# Side-chain changes in a minibinder against a Pseudomonas phage tail assembly chaperone-like protein

Target, a phage tail assembly chaperone-like domain-containing protein from Pseudomonas: MSVEMKYYKRPDGIGLPFAFHADGSQDAFILPGLVLMTDAEVQEHIERVTAPQALPADSERQWRDAELAALIWLRDRHRDQLEIGVATTLTAEQFSELLVFMQALRDWPQSEAFPDSAQRPVAPPWIADQSQ

Starting binder, 72 residues: SEDFFFRFPFFRHPAYRELAEENPDVREFFENFFEQYKNHSDPEELKEVFESTMAANMPKAFEKLKAKLRAQ

The predicted pose of the binder on its target:
């Protein structure tokens, strides 16, 4: 396709842009209220639609890695508290649940359910109450 | 709606429904295009606008659509 195109978008930016021949032959079909996209907007759009898309497995490994990284401070805090002999913030049962969940995350890519994001390992509910 | 395949003459070719059944993003694109243009009535030029817009947003899906059209 060597036909030069011009692109129009909804003013609210919702939805995909429309493409028309730049020579004006299709201007009767430019819906009222659409706005011409700038060259920068067109380039960004082209880059987005031609970029390689992440496979579900890659997305799930990325999610898994981020979840593990977010939990390391909880494990480290409990171990540090035990080492220096102060009261632990997590109970021993909570710490066991944390370690089980971290292992489930490490094993996620080998699960039969992988990479179905609806079947991800589920965090213990008390983790949401924790903040750095 | 599912009935939109019959509202535009060019959407009546079975390749469009077949591709939309295979790919939910394609179905959404077809539905959104229909909703924007359902009150326009120049089928020949509207088909060209649809093709240019689909090629610009879903180039791989558009190539698959063209392959299905050639196969029928």
């Amino acid at each position: 396709m060597s036909v030069e195109m011009k692109y129009y978008k909804r003013p609210d930016g919702i939805g995909l842009p429309f493409a028309f021949h730049a020579d004006g032959s299709q201007d009767a079909f430019i819906l009222p209220g659409l706005v011409l996209m700038t060259d920068a907007e067109v380039q960004e759009h082209i880059e987005r639609v031609t970029a390689p898309q992440a496979l579900p497995a890659d997305s799930e490994r990325q999610w898994r890695d981020a979840e593990l990284a977010a939990l390391i401070w909880l494990r480290d805090r409990h171990r540090d508290q035990l080492e220096i002999g102060v009261a632990t913030t997590l109970t021993a049962e909570q710490f066991s649940e944390l370690l089980v969940f971290m292992q489930a995350l490490r094993d996620w890519p080998q699960s039969e359910a992988f990479p179905d994001s609806a079947q991800r390992p589920v965090a213990p509910p008390w983790i949401a109450d924790q903040s750095q | 709606s599912e009935d939109f395949f019959f509202r535009f003459p060019f959407f009546r070719h079975p390749a469009y429904r077949e591709l939309a059944e295979e790919n939910p993003d394609v179905r959404e694109f077809f539905e959104n295009f229909f909703e924007q243009y359902k009150n326009h009535s120049d089928p020949e030029e509207l088909k060209e606008v649809f093709e240019s817009t689909m090629a610009a947003n879903m180039p791989k899906a558009f190539e698959k659509l063209k392959a299905k059209l050639r196969a029928q």

The site centred on a target strand carrying F18, A19, F20 and H21, together with Y7, loop residues L16, P17, Q26 and L31, and helical residues including F29 and H45. The starting binder met it through its second and third helices, combining nonpolar contacts with hydrogen bonds, mostly to the target backbone. All structures and outcomes here are computed predictions, untested by experiment. Each variant was made from, and compared with, the best design so far.

## E48Q and V49E

In the binder's third helix, E48 grazed target Q26, while V49 lay against target F20, Q26 and F29. With both changes, predicted binding deteriorated sharply, and the complex could not be modelled reliably. Placing a carboxylate between aromatic rings was the likelier cause, although the changes were not separated.

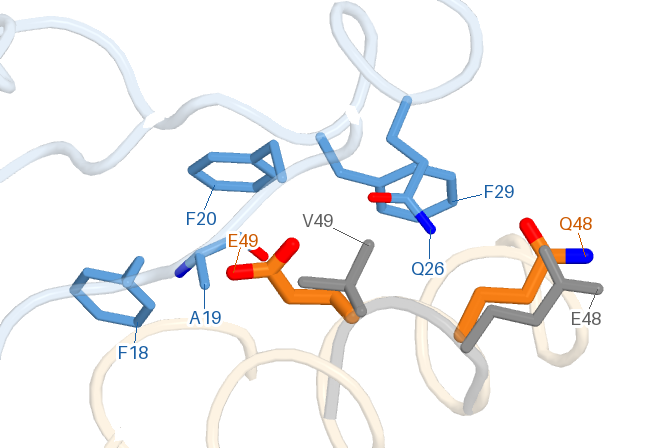
V49E and E48Q near target F20, Q26 and F29, with the variant overlaid on the earlier pose, old side chains in gray, new ones in orange and target residues in blue. These views use one predicted model apiece and draw its polar contacts as dashes; the discussion ignores those that don't recur across predictions.

## Y37F and H40N

Binder Y37, in the second helix, touched target F18, F29 and L31 and hydrogen-bonded to the backbone of that F29. Binder loop residue H40 had no persistent partner. The pair was predicted to impair binding, and the binder's placement became uncertain. Phenylalanine keeps the ring but lacks the hydroxyl, so the missing hydrogen bond was a plausible cause.

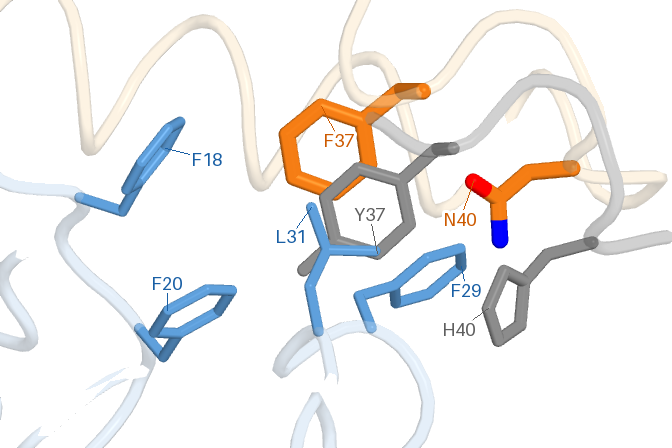
Y37F and H40N beside target F18, F20, F29 and L31.

## Y37W and S52Y

This variant enlarged binder Y37, at the target's aromatic patch, and binder S52, which hydrogen-bonded to the backbone of target A19. It lost much of its predicted affinity, and no dependable binding mode emerged. Either larger ring could have crowded the interface while displacing a hydroxyl from its partner.

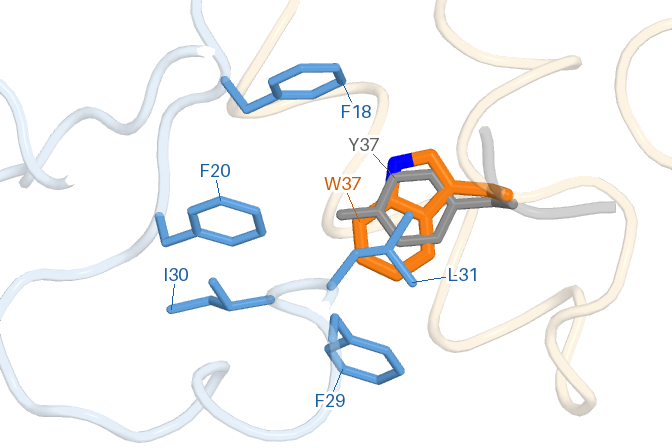
Y37W beside target F18, F20, F29, I30 and L31.

## F29L

The binder's own F29, in the second helix, rested on target L16. With leucine there, predicted affinity stayed about level, and the change was not kept. L29 only brushed L16, and binder Y37 lost its nonpolar contact with target F29. A full aromatic ring therefore seemed dispensable at binder position 29.

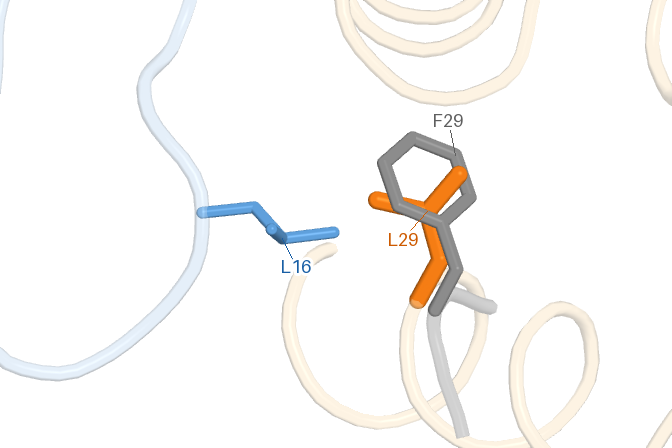
F29L beside target L16.

## F33L and T53M

Binder F33 lightly touched target F18. Binder T53, in the third helix, lay against the same ring and hydrogen-bonded to the backbone of target A19. The variant's predicted affinity was lower, and its position on the target was unresolved. Methionine may have been too long for the space beside the strand, or the smaller L33 may have supported the helices less well.

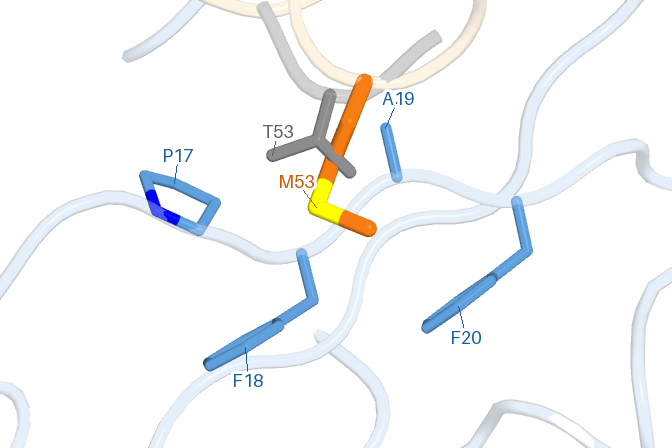
T53M beside target P17, F18, A19 and F20.

## F29V and Y37F

These changes shortened binder F29, which contacted target L16, and removed the hydroxyl that linked binder Y37 to the target backbone. Predicted binding deteriorated, with no trustworthy model of the complex. Both variants containing Y37F had now fared similarly, supporting a role for the hydroxyl, though valine's poor helix propensity could also have contributed.

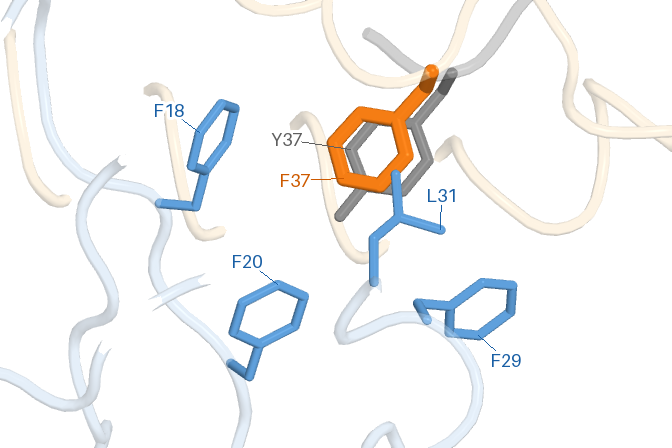
Y37F beside target F18, F20, F29 and L31.

## F29W and P59R

Binder F29 sat against target L16, and binder P59, at the start of the fourth helix, grazed target V49. Together, the changes were predicted to impair binding severely, and the binder could not be placed with confidence. Tryptophan may have been too bulky, or losing proline may have loosened the turn into the helix.

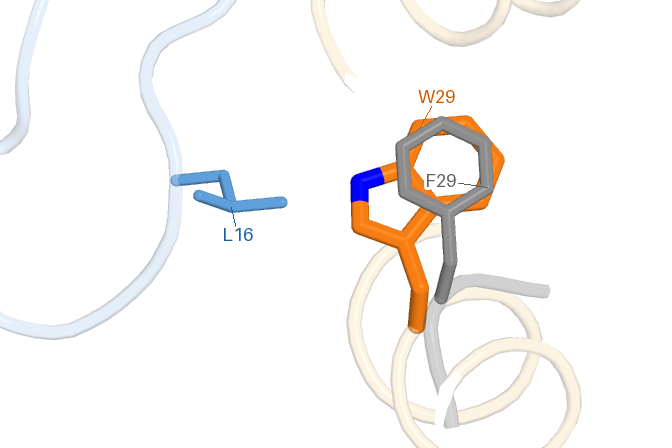
F29W beside target L16.

## D42F

Binder D42 lay in the loop between the second and third helices, without lasting contact with the target. The D42F variant gained predicted affinity and became the best design so far. F42 made no lasting contact either, but neighbouring binder P43 now reached target F29. The benefit may have been indirect, through a shift in the loop.

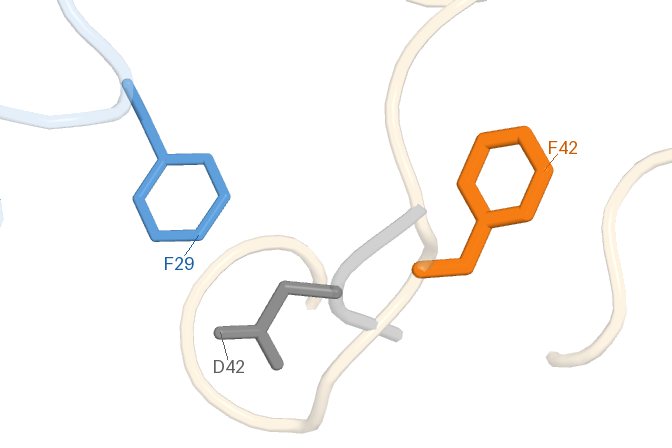
D42F near target F29.

## F42D and N57Q

This variant restored aspartate at the noncontacting loop position and lengthened binder N57. That asparagine touched target L16 and P17 and hydrogen-bonded to both the P17 backbone and target H45. Predicted affinity fell steeply, and the binding mode became uncertain. Since the starting binder had a defined interface with D42, glutamine probably added to the damage by carrying its amide beyond those two partners.

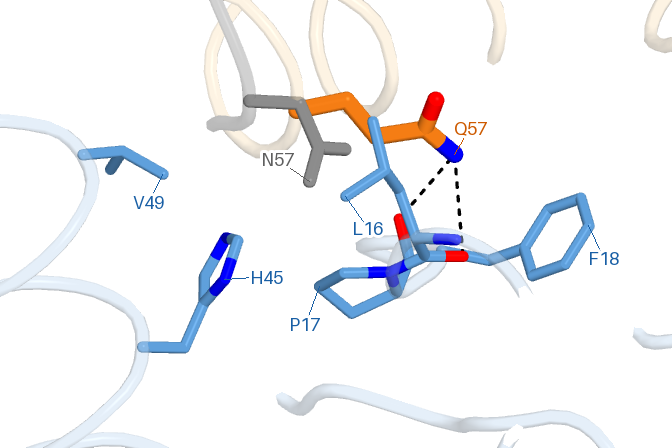
N57Q beside target L16, P17, F18, H45 and V49.

## Y37W and N57S

Binder Y37 and N57 hydrogen-bonded to the target backbone at F29 and P17, respectively, toward opposite ends of the interface. Predicted affinity was far lower with both replaced, and no reliable complex was obtained. Serine was probably too short to bridge target P17 and H45, while tryptophan could not reproduce the position of the tyrosine hydroxyl.

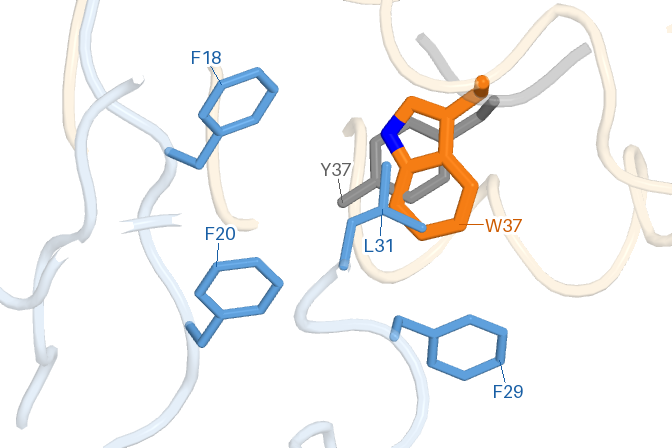
Y37W beside target F18, F20, F29 and L31.

## M58F and K60R

Neither binder M58, in the loop after the third helix, nor K60, in the fourth helix, consistently touched the target. With these changes, predicted binding improved greatly, and both were carried forward. F58 settled against target L16, and binder F29 regained its contact there. R60 hydrogen-bonded to the backbone of target A51 and to target Q53, also lying against the latter.

Two idle positions had thus joined the interface. A ring suits an exposed leucine, and arginine offers more hydrogen-bond donors than lysine, so both changes could have helped; their shares were not isolated.

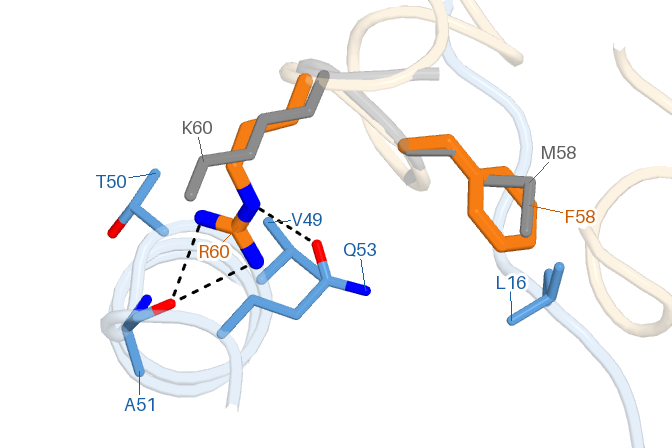
K60R and M58F beside target L16, V49, T50, A51 and Q53.

## E45K and T53I

Binder E45 lay against target F29, while binder T53 touched target F18 and hydrogen-bonded to the A19 backbone. When introduced together, the changes improved predicted binding, giving a new best design so far. K45 still touched target F29, and I53 kept the F18 contact without the hydrogen bond. Binder S52 switched from the A19 backbone to target H21 and Q26, while binder F33 and Y37 lost contact with F18. Isoleucine's extra nonpolar surface may have suited that ring, and lysine may have been a better neighbour than glutamate for target F29.

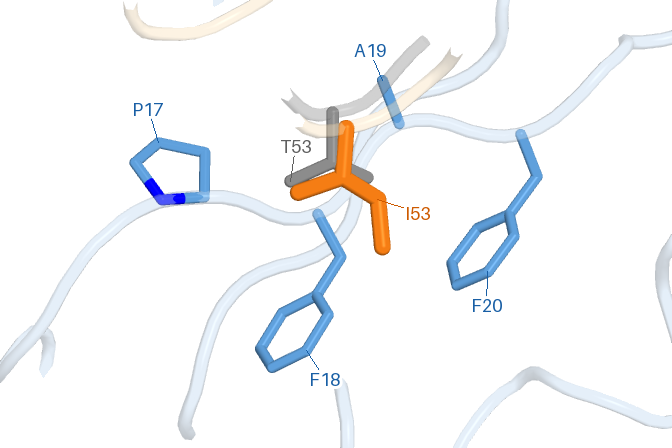
T53I beside target P17, F18, A19 and F20.

## I53T

This change returned binder I53, beside target F18, to threonine while retaining K45. The variant lost predicted affinity and was dropped. T53 and S52 recovered their hydrogen bonds to the target A19 backbone, and binder N57 again touched target P17, but S52 gave up target H21 and Q26. The reversal isolated a benefit from isoleucine. Its nonpolar contact, or the accompanying S52 arrangement, apparently outweighed the backbone bonds.

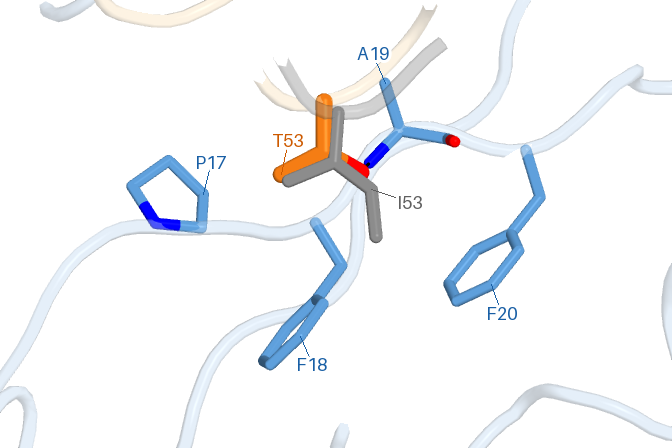
I53T beside target P17, F18, A19 and F20.

## K45R and L46T

Binder K45 and L46, early in the third helix, both rested against target F29. Predicted affinity dropped sharply when they were changed. The binder adopted a different pose, in which neither R45 nor T46 held a target contact. Exchanging leucine for a smaller, polar residue probably uncovered the target ring, although arginine's part remained unknown.

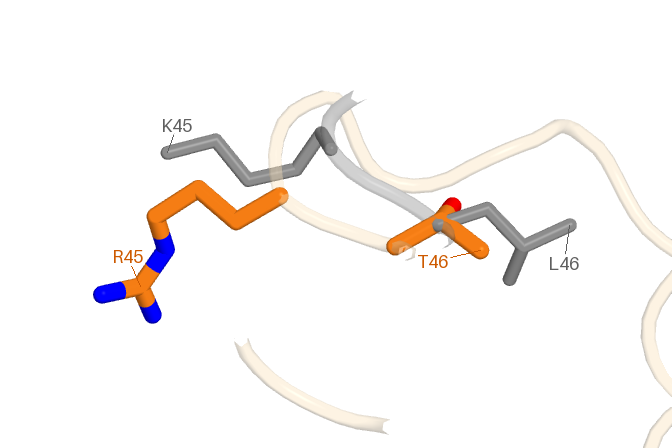
K45R and L46T, with the earlier binder overlaid on the variant's pose and no target residue near enough to draw.

## I53F and N57L

Binder I53 contacted target F18, and binder N57 touched target L16 while hydrogen-bonding to the P17 backbone and H45. The variant's predicted affinity was far lower, and its placement was unreliable. Leucine resembles asparagine in size but can make neither side-chain hydrogen bond. All three replacements of N57 had accompanied large predicted losses, though each came with a second change.

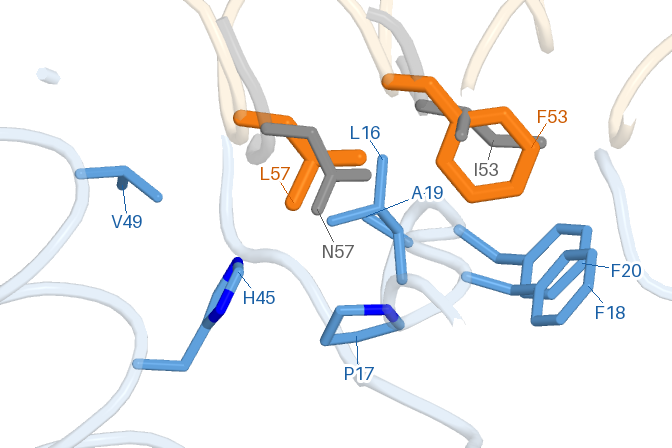
N57L and I53F beside target L16, P17, F18, A19, F20, H45 and V49.

## A56L

Binder A56, in the third helix, touched target Y7 and hydrogen-bonded through its backbone to target H45. With leucine, predicted binding persisted essentially unchanged, so alanine stayed. L56 kept those interactions and added nonpolar contacts with target P17, F18, A19 and H45. Binder S52 and N57 gained contact with A19 and P17, respectively, but S52 lost its bonds to target H21 and Q26. The gains and losses may have cancelled.

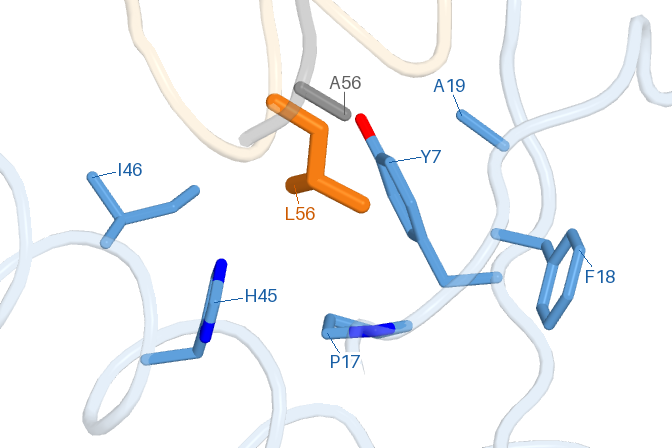
A56L beside target Y7, P17, F18, A19, H45 and I46.

## Q36N

Binder Q36, in the second helix, lay across target F18 and L31. Shortening it had no clear effect on predicted binding, and glutamine was retained. N36 still reached L31 but no longer F18, suggesting that the latter contact contributed little.

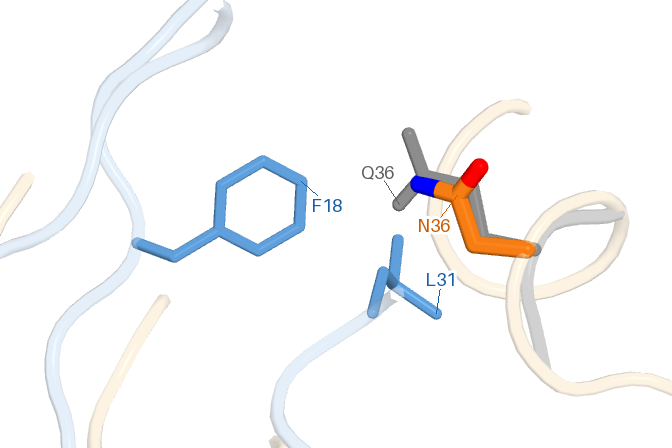
Q36N beside target F18 and L31.

## F29Y and L46F

Binder F29 contacted target L16, and binder L46 contacted target F29. The variant lost a large part of its predicted affinity. Y29 remained against L16, whereas F46 only skimmed the target ring. A poor fit at position 46 or an unsatisfied hydroxyl at position 29 was possible, but these modest contact differences did not explain the size of the loss.

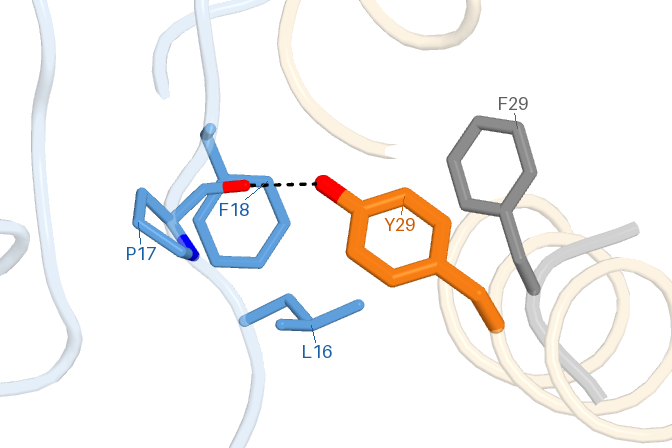
F29Y beside target L16, P17 and F18, with the earlier binder overlaid on the variant's pose.

## F29M and I53F

Binder F29 and I53 lay against neighbouring target residues, L16 and F18. With both changed, predicted affinity went down. M29 kept the L16 contact, and F53 spread across target L16, P17 and F18. Binder Y37, S52 and N57 gained nonpolar contacts, but S52 lost its bonds to target H21 and Q26, and binder F58 left L16. The larger ring at position 53 may have displaced more useful interactions than it supplied.

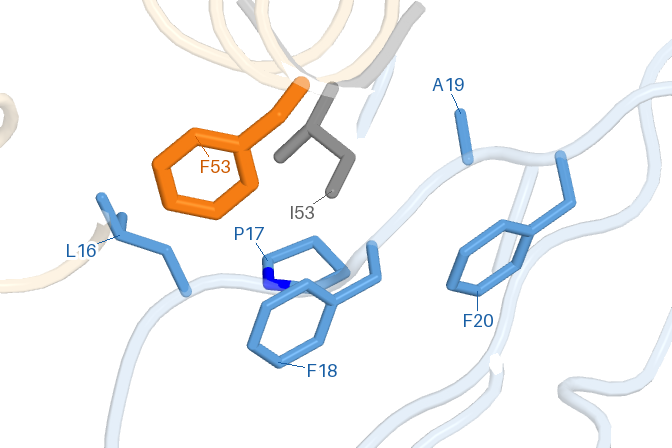
I53F beside target L16, P17, F18, A19 and F20.

## The final design

The best design overall was the one reached with E45K and T53I, which also carried D42F, M58F and K60R. Its predicted binding was far better than that of the starting binder, and its interface was modelled with confidence.

Final sequence: SEDFFFRFPFFRHPAYRELAEENPDVREFFENFFEQYKNHSFPEKLKEVFESIMAANFPRAFEKLKAKLRAQ

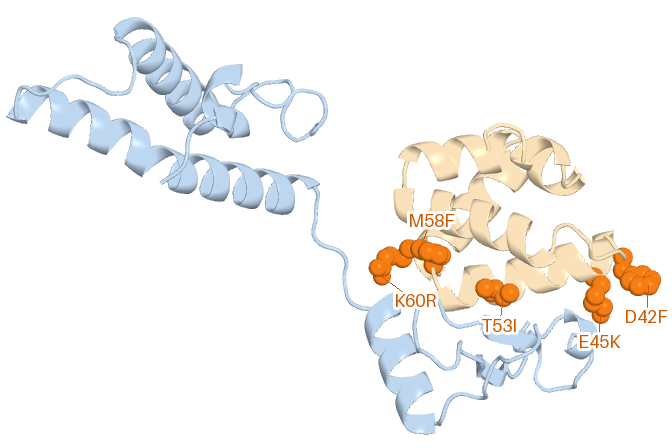
The final complex, with the target in pale blue, the binder in pale orange and side chains that differ from the start as orange spheres.

## What the predictions favor at this site

The predictions favor nonpolar cover for the target's exposed hydrophobic residues. Binder L46 and V49 met target F29, assisted by the chain of K45, and V49 also met target F20. Isoleucine at binder position 53 suited target F18 better than threonine, while binder F29 and F58 covered target L16. Phenylalanine was also favored at binder position 42, apparently indirectly.

The favored polar groups had specific partners. Binder Y37 bonded to the backbone of target F29, N57 to the P17 backbone and H45, and S52 to H21 and Q26. Binder R60 extended the interface to target Q53 and the backbone of target V49 and A51.

Leucine at binder position 29 or 56 and asparagine at 36 were tolerated without predicted gain. The predictions argue against replacing binder Y37 or N57, putting a charge at 49, exchanging L46 for threonine or phenylalanine, or placing large side chains at 52 or 53. These cautions rest on paired changes, so they are less certain than the single-change results at positions 42 and 53.